# Side-chain replacements in a minibinder against a MarR family regulator

Target sequence: MAEAELSPADALAQLSFLVHARIEAHSGARGLSVTQIRMLGILRDRTPLIGELGARLGLDKSSISGLVGRAARRGLVERVPSAQDRRAIHVQLTDAGRALASSVQADVEADVDTILAPLGTREAALLVHLASLLLAAQPEPGTPGTLGTG

Starting binder sequence: MGEEERKRVIARLREVKQALIRLVAEGKVDEAFEVFRENLGFLKRVLNGEHIEVLFEYARMDLEKGMKRAVAFILEYVASLNNSRIYELEAA

The target was a MarR family DNA-binding transcriptional regulator from Actinomycetes, and the binder was a 92-residue miniprotein. In the starting complex, helices 3 and 4 of the binder lay along a target helix, covering the stretch from Thr121 to Ala136. This surface was largely nonpolar, with Ala125, Val128, Leu133 and Leu135 set around the polar His129 and Ser132. Away from it, Ile21 on binder helix 1 rested against target Asp45.

All structures and outcomes described here came from computational prediction, and none was measured experimentally. Each step made a replacement in the baseline, meaning the best design up to that point, and was compared with it.

## Step 1: Arg69→Ser

Replacing Arg69 on binder helix 4 with serine weakened the modelled interaction. The arginine had lain against target Ala136 and Glu140 and hydrogen-bonded to the backbone of Gln138, just past the end of the target helix. The variant could not be placed reliably, but serine was probably too short to reach that backbone. Arg69 was kept.

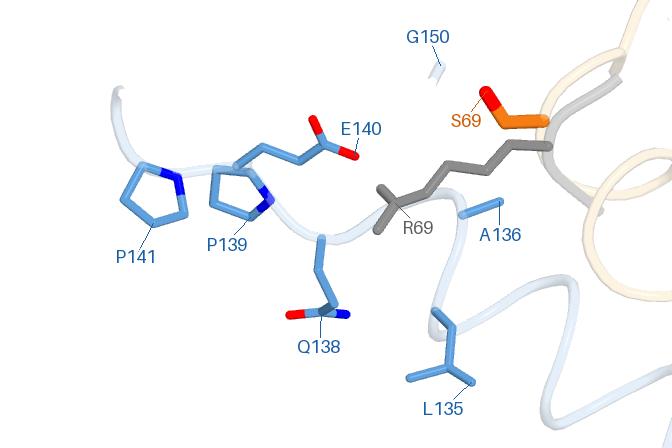
Arg69→Ser near target Ala136, Gln138 and Glu140, with the old side chain in gray, the new one in orange and target residues in blue. Throughout, dashed lines are the polar contacts of just the one model drawn; only those that persist from model to model count as bonds in the text.

## Step 2: Ala70→Leu

With leucine in place of Ala70, also on helix 4, the modelled interaction became much weaker. The alanine methyl group had sat directly against target Leu133. No dependable binding geometry emerged for the variant, so the cause could only be inferred: where helices approach closely, a larger side chain can hold them apart even when its nonpolar chemistry suits the surface. The baseline was unchanged.

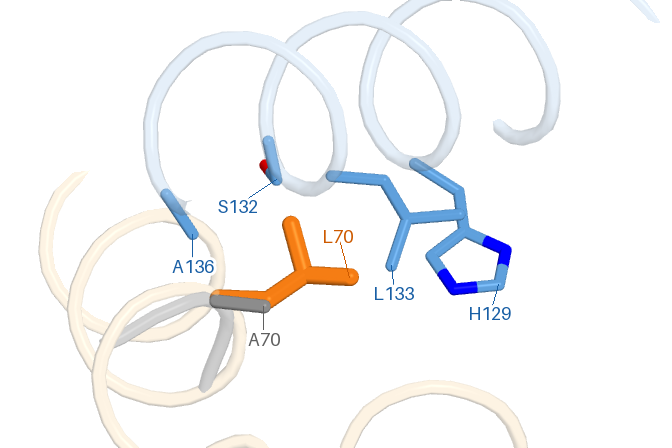
Ala70→Leu, overlaid on the earlier design's pose, with target His129, Ser132, Leu133 and Ala136.

## Step 3: Ala70→Tyr

Tyrosine at the same binder position also made the modelled interaction far weaker. A rigid ring replaced the small group facing target Leu133, and the binder's placement was again uncertain. Since aliphatic and aromatic replacements fared alike, size was the likeliest shared problem. Ala70 stayed.

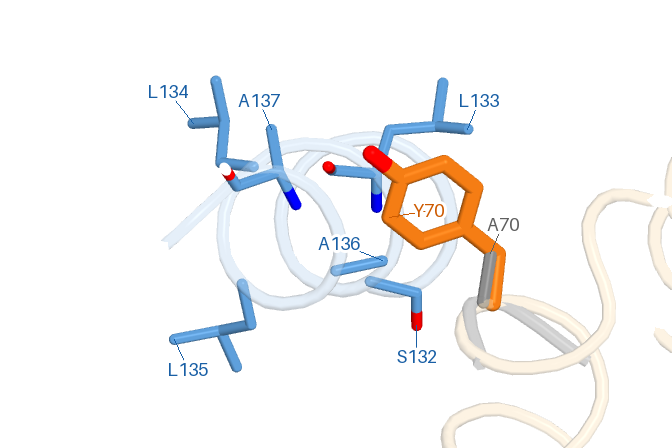
Ala70→Tyr, superimposed on the earlier design's pose, beside the target stretch from Ser132 to Ala137.

## Step 4: Tyr58→Glu

The modelled interaction weakened sharply when Tyr58 on binder helix 3 became glutamate. The tyrosine had covered target Ala125, Leu126 and His129, whereas the variant had no well-defined position on the target. Glutamate lacks a broad ring face and carries a charge that is costly to remove from water, and either feature could have suited this mostly nonpolar patch poorly. The replacement was dropped.

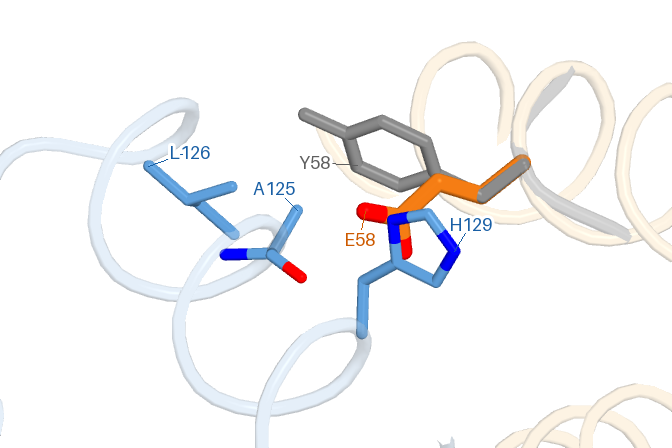
Tyr58→Glu, laid onto the earlier design's pose, with target Ala125, Leu126 and His129.

## Step 5: Arg69→His

Histidine at binder position 69 gave a weaker modelled interaction than the baseline. The predicted complex was too uncertain to show whether any of arginine's contacts with target Ala136, Gln138 and Glu140 survived. Histidine can donate a hydrogen bond but, like serine, has less reach than arginine, which suggested that length mattered here. Arginine remained in place.

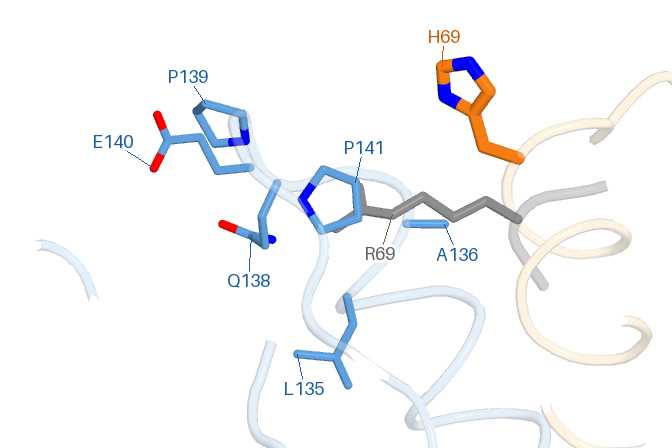
Arg69→His beside target Ala136, Gln138, Pro139 and Glu140.

## Step 6: Phe73→Tyr

Exchanging Phe73 on binder helix 4 for tyrosine strengthened the modelled interaction. Both rings lay against target Ser132, Leu135 and Ala136, and no new hydrogen bond appeared. A hydroxyl might suit a partly exposed ring edge, but the contacts did not explain the gain. Tyr73 was carried into the new baseline.

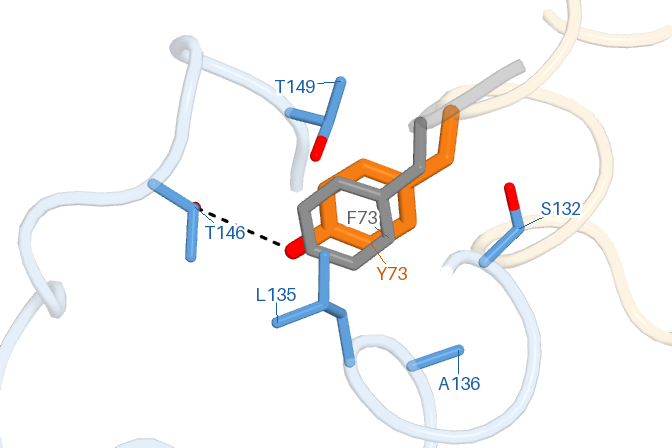
Phe73→Tyr with target Ser132, Leu135 and Ala136.

## Step 7: Tyr58→Ile

Isoleucine in place of binder Tyr58 left the modelled interaction much weaker. The ring that had spanned target Ala125, Leu126 and His129 was gone, and no reliable arrangement of the complex was found. Because isoleucine is nonpolar, charge could not account for both this loss and the one with glutamate. The position more likely needed the reach and flat face of an aromatic ring, and it kept its tyrosine.

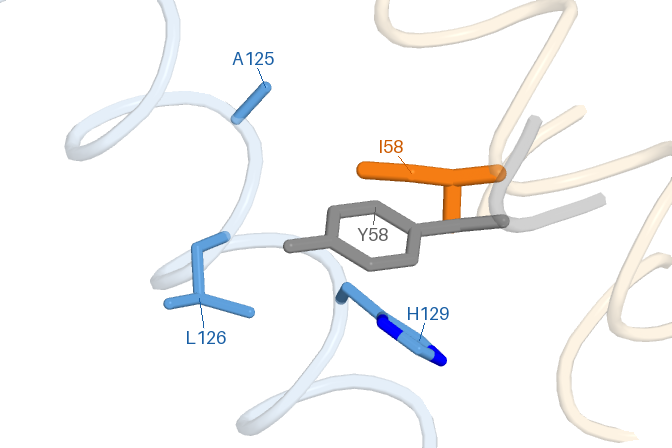
Tyr58→Ile facing target Ala125, Leu126 and His129.

## Step 8: Glu76→Trp

Changing Glu76 on binder helix 4 to tryptophan greatly weakened the modelled interaction. The glutamate had only grazed Gly148 and Thr149 in the target's tail, and tryptophan found no lasting partner. Such sparse contacts did not account for so large a loss, although removing a negative charge or leaving a bulky ring unpartnered may have contributed. Glu76 was retained.

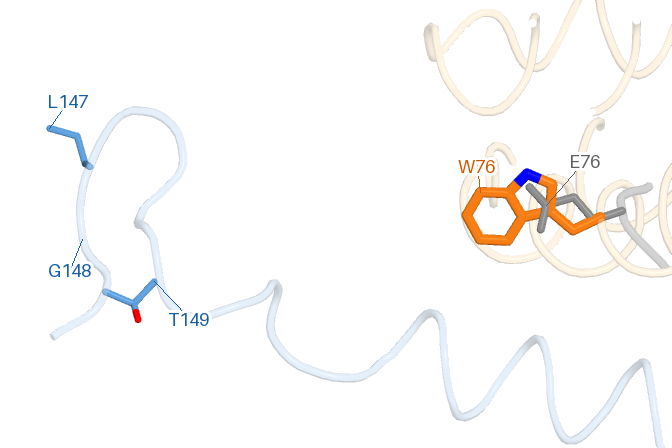
Glu76→Trp near target Leu147, Gly148 and Thr149.

## Step 9: Ser84→Arg

The modelled interaction grew stronger when Ser84, farther along binder helix 4, became arginine. Serine had hydrogen-bonded to target Glu109. Arginine lay against that residue and formed salt bridges with it and with Asp113, while elsewhere binder Lys17 came into contact with target Asp45.

Glu109 and Asp113 sat about one helical turn apart, forming an acidic patch that a long, positively charged side chain could span. This charge pairing was the probable source of the gain, and Arg84 joined the baseline.

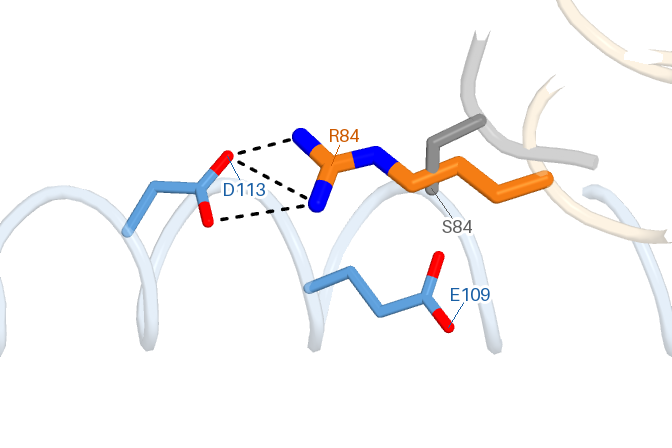
Ser84→Arg with target Glu109 and Asp113.

## Step 10: Arg84→Gly

Glycine at binder position 84 made the modelled interaction far weaker. The salt bridges to target Glu109 and Asp113 disappeared, leaving only a glancing contact with Glu109. Binder His51 also lost its hydrogen bond to the backbone of target Thr121. Besides removing the charge, glycine may have loosened helix 4, since it favors helices less than either arginine or serine. The baseline kept Arg84.

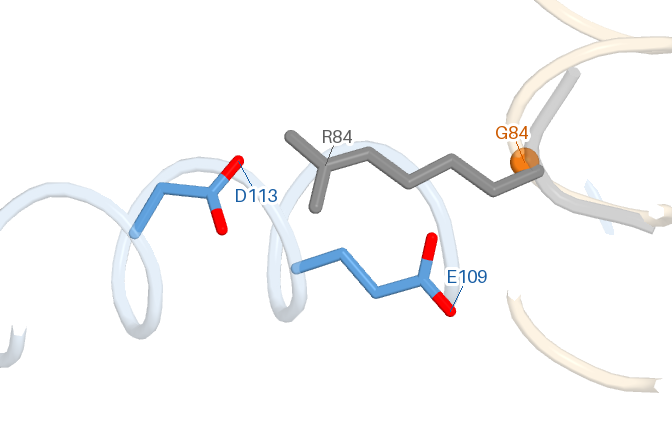
Arg84→Gly opposite target Glu109 and Asp113.

## Step 11: Asn83→Arg

A stronger modelled interaction followed the replacement of Asn83, on binder helix 4, with arginine. Asparagine had rested against target Arg44. Arginine preserved that contact and added a salt bridge to the neighboring Asp45, although it also brought its positive charge close to that of Arg44. The attraction apparently outweighed the repulsion, and Arg83 was carried forward.

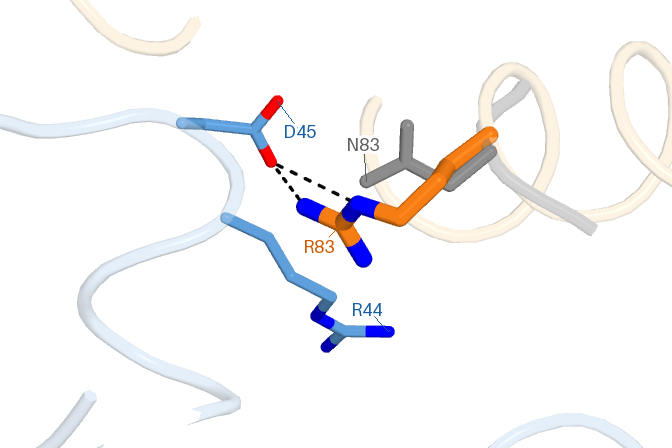
Asn83→Arg next to target Arg44 and Asp45.

## Step 12: Tyr73→Phe

Returning binder Tyr73 to phenylalanine left the modelled interaction about the same. The ring still met target Ser132, Leu135 and Ala136. The advantage of tyrosine in step 6 was therefore not evident in a binder that now carried Arg83 and Arg84. The contacts offered no reason for the difference, but the hydroxyl appeared dispensable in this setting. Tyr73 stayed in the baseline.

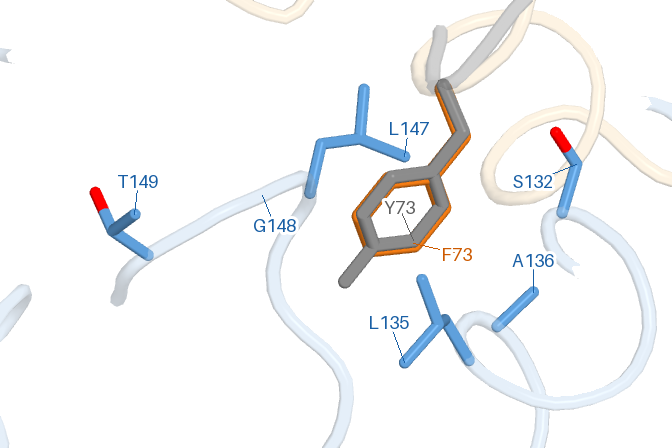
Tyr73→Phe alongside target Ser132, Leu135 and Ala136.

## Step 13: Tyr58→Phe

The modelled interaction was essentially unchanged with phenylalanine at binder position 58. Like tyrosine, it covered target Ala125, Leu126 and His129. Set beside the large losses with glutamate and isoleucine, this suggested that the aromatic ring did the work and that the hydroxyl added little. The baseline continued with Tyr58.

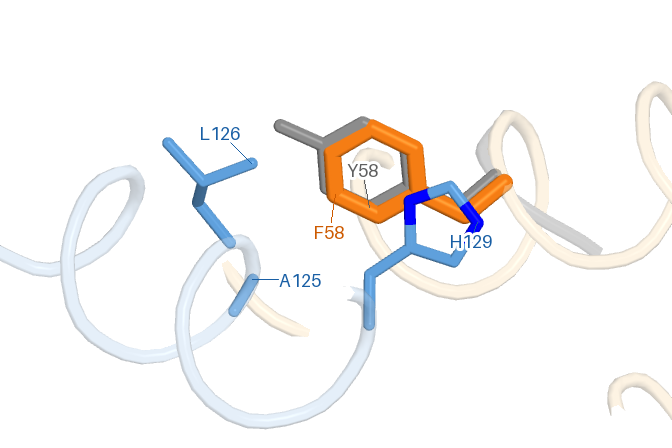
Tyr58→Phe with target Ala125, Leu126 and His129.

## Step 14: Ala25→Asp

Aspartate in place of Ala25 on binder helix 1 made the modelled interaction stronger. Alanine had made no persistent contact with the target, whereas aspartate formed salt bridges with target Arg46, in a loop, and Arg56, in a helix. The gain most likely came from placing a negative charge within reach of this basic patch, which extended the interface without giving up an existing contact. Asp25 entered the baseline.

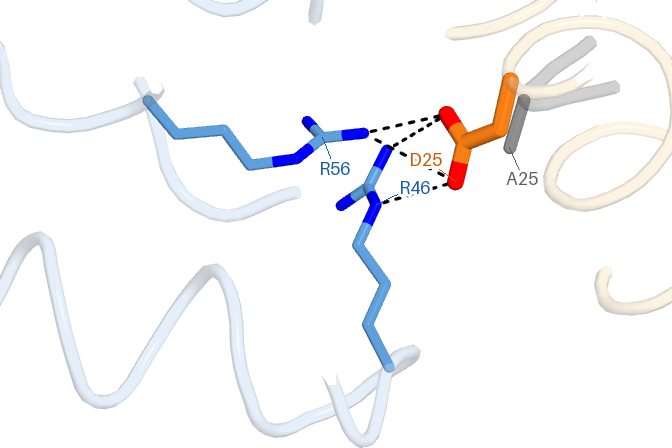
Ala25→Asp with target Arg46 and Arg56.

## Step 15: Tyr73→Trp

Tryptophan at binder position 73 made no appreciable difference to the modelled interaction. It kept tyrosine's contacts with target Ser132, Leu135 and Ala136 and also reached Gly142, Thr143, Pro144 and Thr149. Those residues belonged to a glycine- and proline-rich tail that was probably flexible, so the cost of holding it still may have offset the added packing. The replacement was not adopted.

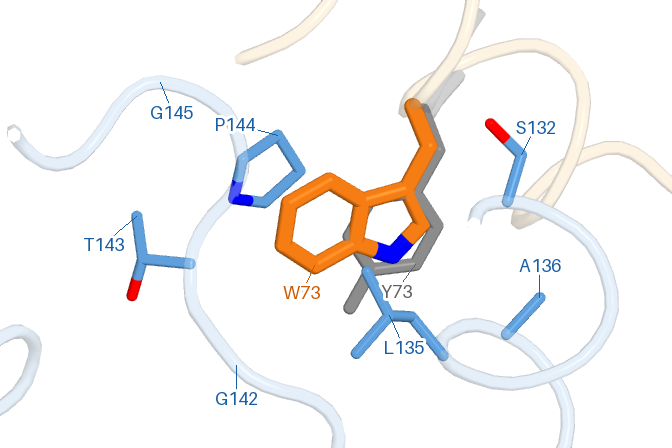
Tyr73→Trp with target Ser132, Leu135, Ala136 and the segment from Gly142 to Gly145.

## Step 16: Asp62→Glu

Lengthening Asp62 on binder helix 3 to glutamate left the modelled interaction roughly level with the baseline. Both acids lay against target His129 and hydrogen-bonded to it, and glutamate also touched Leu133. The shared carboxylate seemed to be the relevant feature, with either chain length able to present it. Asp62 was kept.

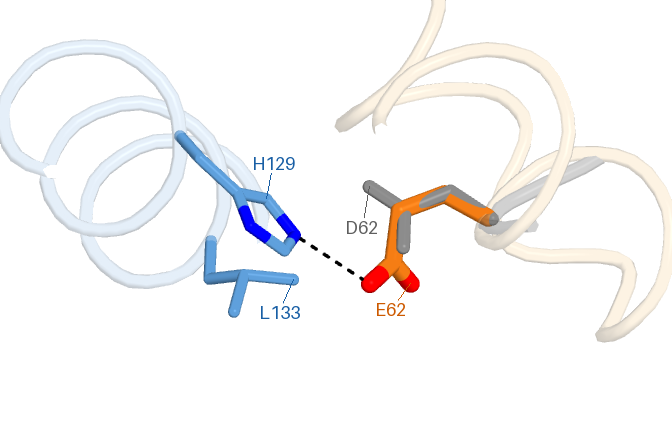
Asp62→Glu near target His129 and Leu133.

## Step 17: Val54→Leu

When Val54 on binder helix 3 became leucine, the modelled interaction held about steady. Either side chain rested against target Arg122 and Ala125. Nearby, binder Glu50 lost its contact with target Arg122, and binder His51 lost its hydrogen bond to the backbone of target Thr121. The larger residue may have shifted this end of the helix a little, at no clear net cost. Val54 remained.

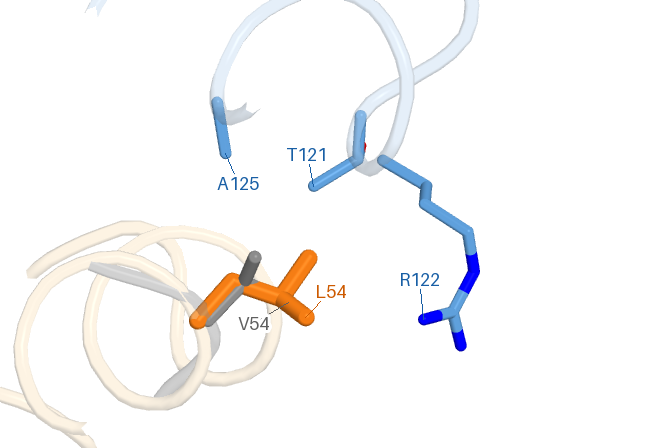
Val54→Leu beside target Thr121, Arg122 and Ala125.

## The resulting design

The best design was the baseline established in step 14, which carried Ala25→Asp/Phe73→Tyr/Asn83→Arg/Ser84→Arg. Its modelled interaction was far stronger than that of the starting binder, and its interface was predicted with confidence.

Final binder sequence: MGEEERKRVIARLREVKQALIRLVDEGKVDEAFEVFRENLGFLKRVLNGEHIEVLFEYARMDLEKGMKRAVAYILEYVASLNRRRIYELEAA

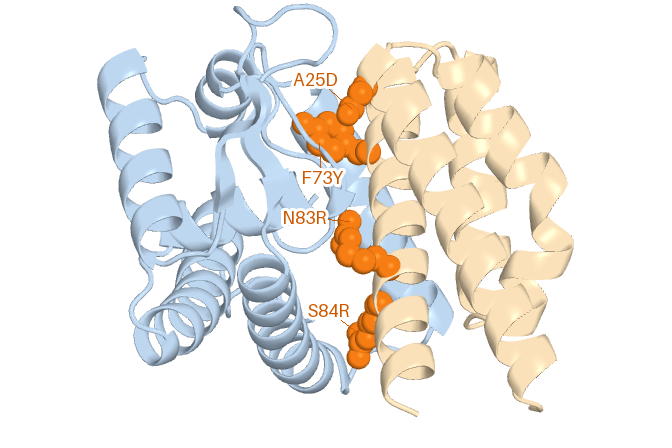
The whole final complex, with the target in pale blue, the binder in pale orange and the side chains that differ from the start as orange spheres.

## What the predictions favored for this target

Along the target helix from Thr121 to Ala136, the predictions favored preserving a close fit. Binder position 58 needed an aromatic ring, either tyrosine or phenylalanine, over target Ala125, Leu126 and His129. Position 70 did best with a small alanine against target Leu133, and position 69 with an arginine long enough to reach the target backbone at Gln138. Other binder positions were more tolerant: 73 accepted all the aromatic residues tried, with tyrosine ahead only in the starting background, while 62 accepted either acid and 54 either valine or leucine.

Around this core, the predictions favored complementary charges. Binder Arg84 paired with target Glu109 and Asp113, binder Arg83 with target Asp45, and binder Asp25 with target Arg46 and Arg56. Glutamate was also preferred to tryptophan at binder position 76, and in the final complex it formed a salt bridge with target Arg46.

The replacements to avoid, on these predictions, were bulky residues at 70, nonaromatic residues at 58, shorter side chains at 69, tryptophan at 76 and glycine at 84. Extra packing against the target's tail brought no clear benefit, and the most consistent gains in predicted binding came with new salt bridges to its charged patches.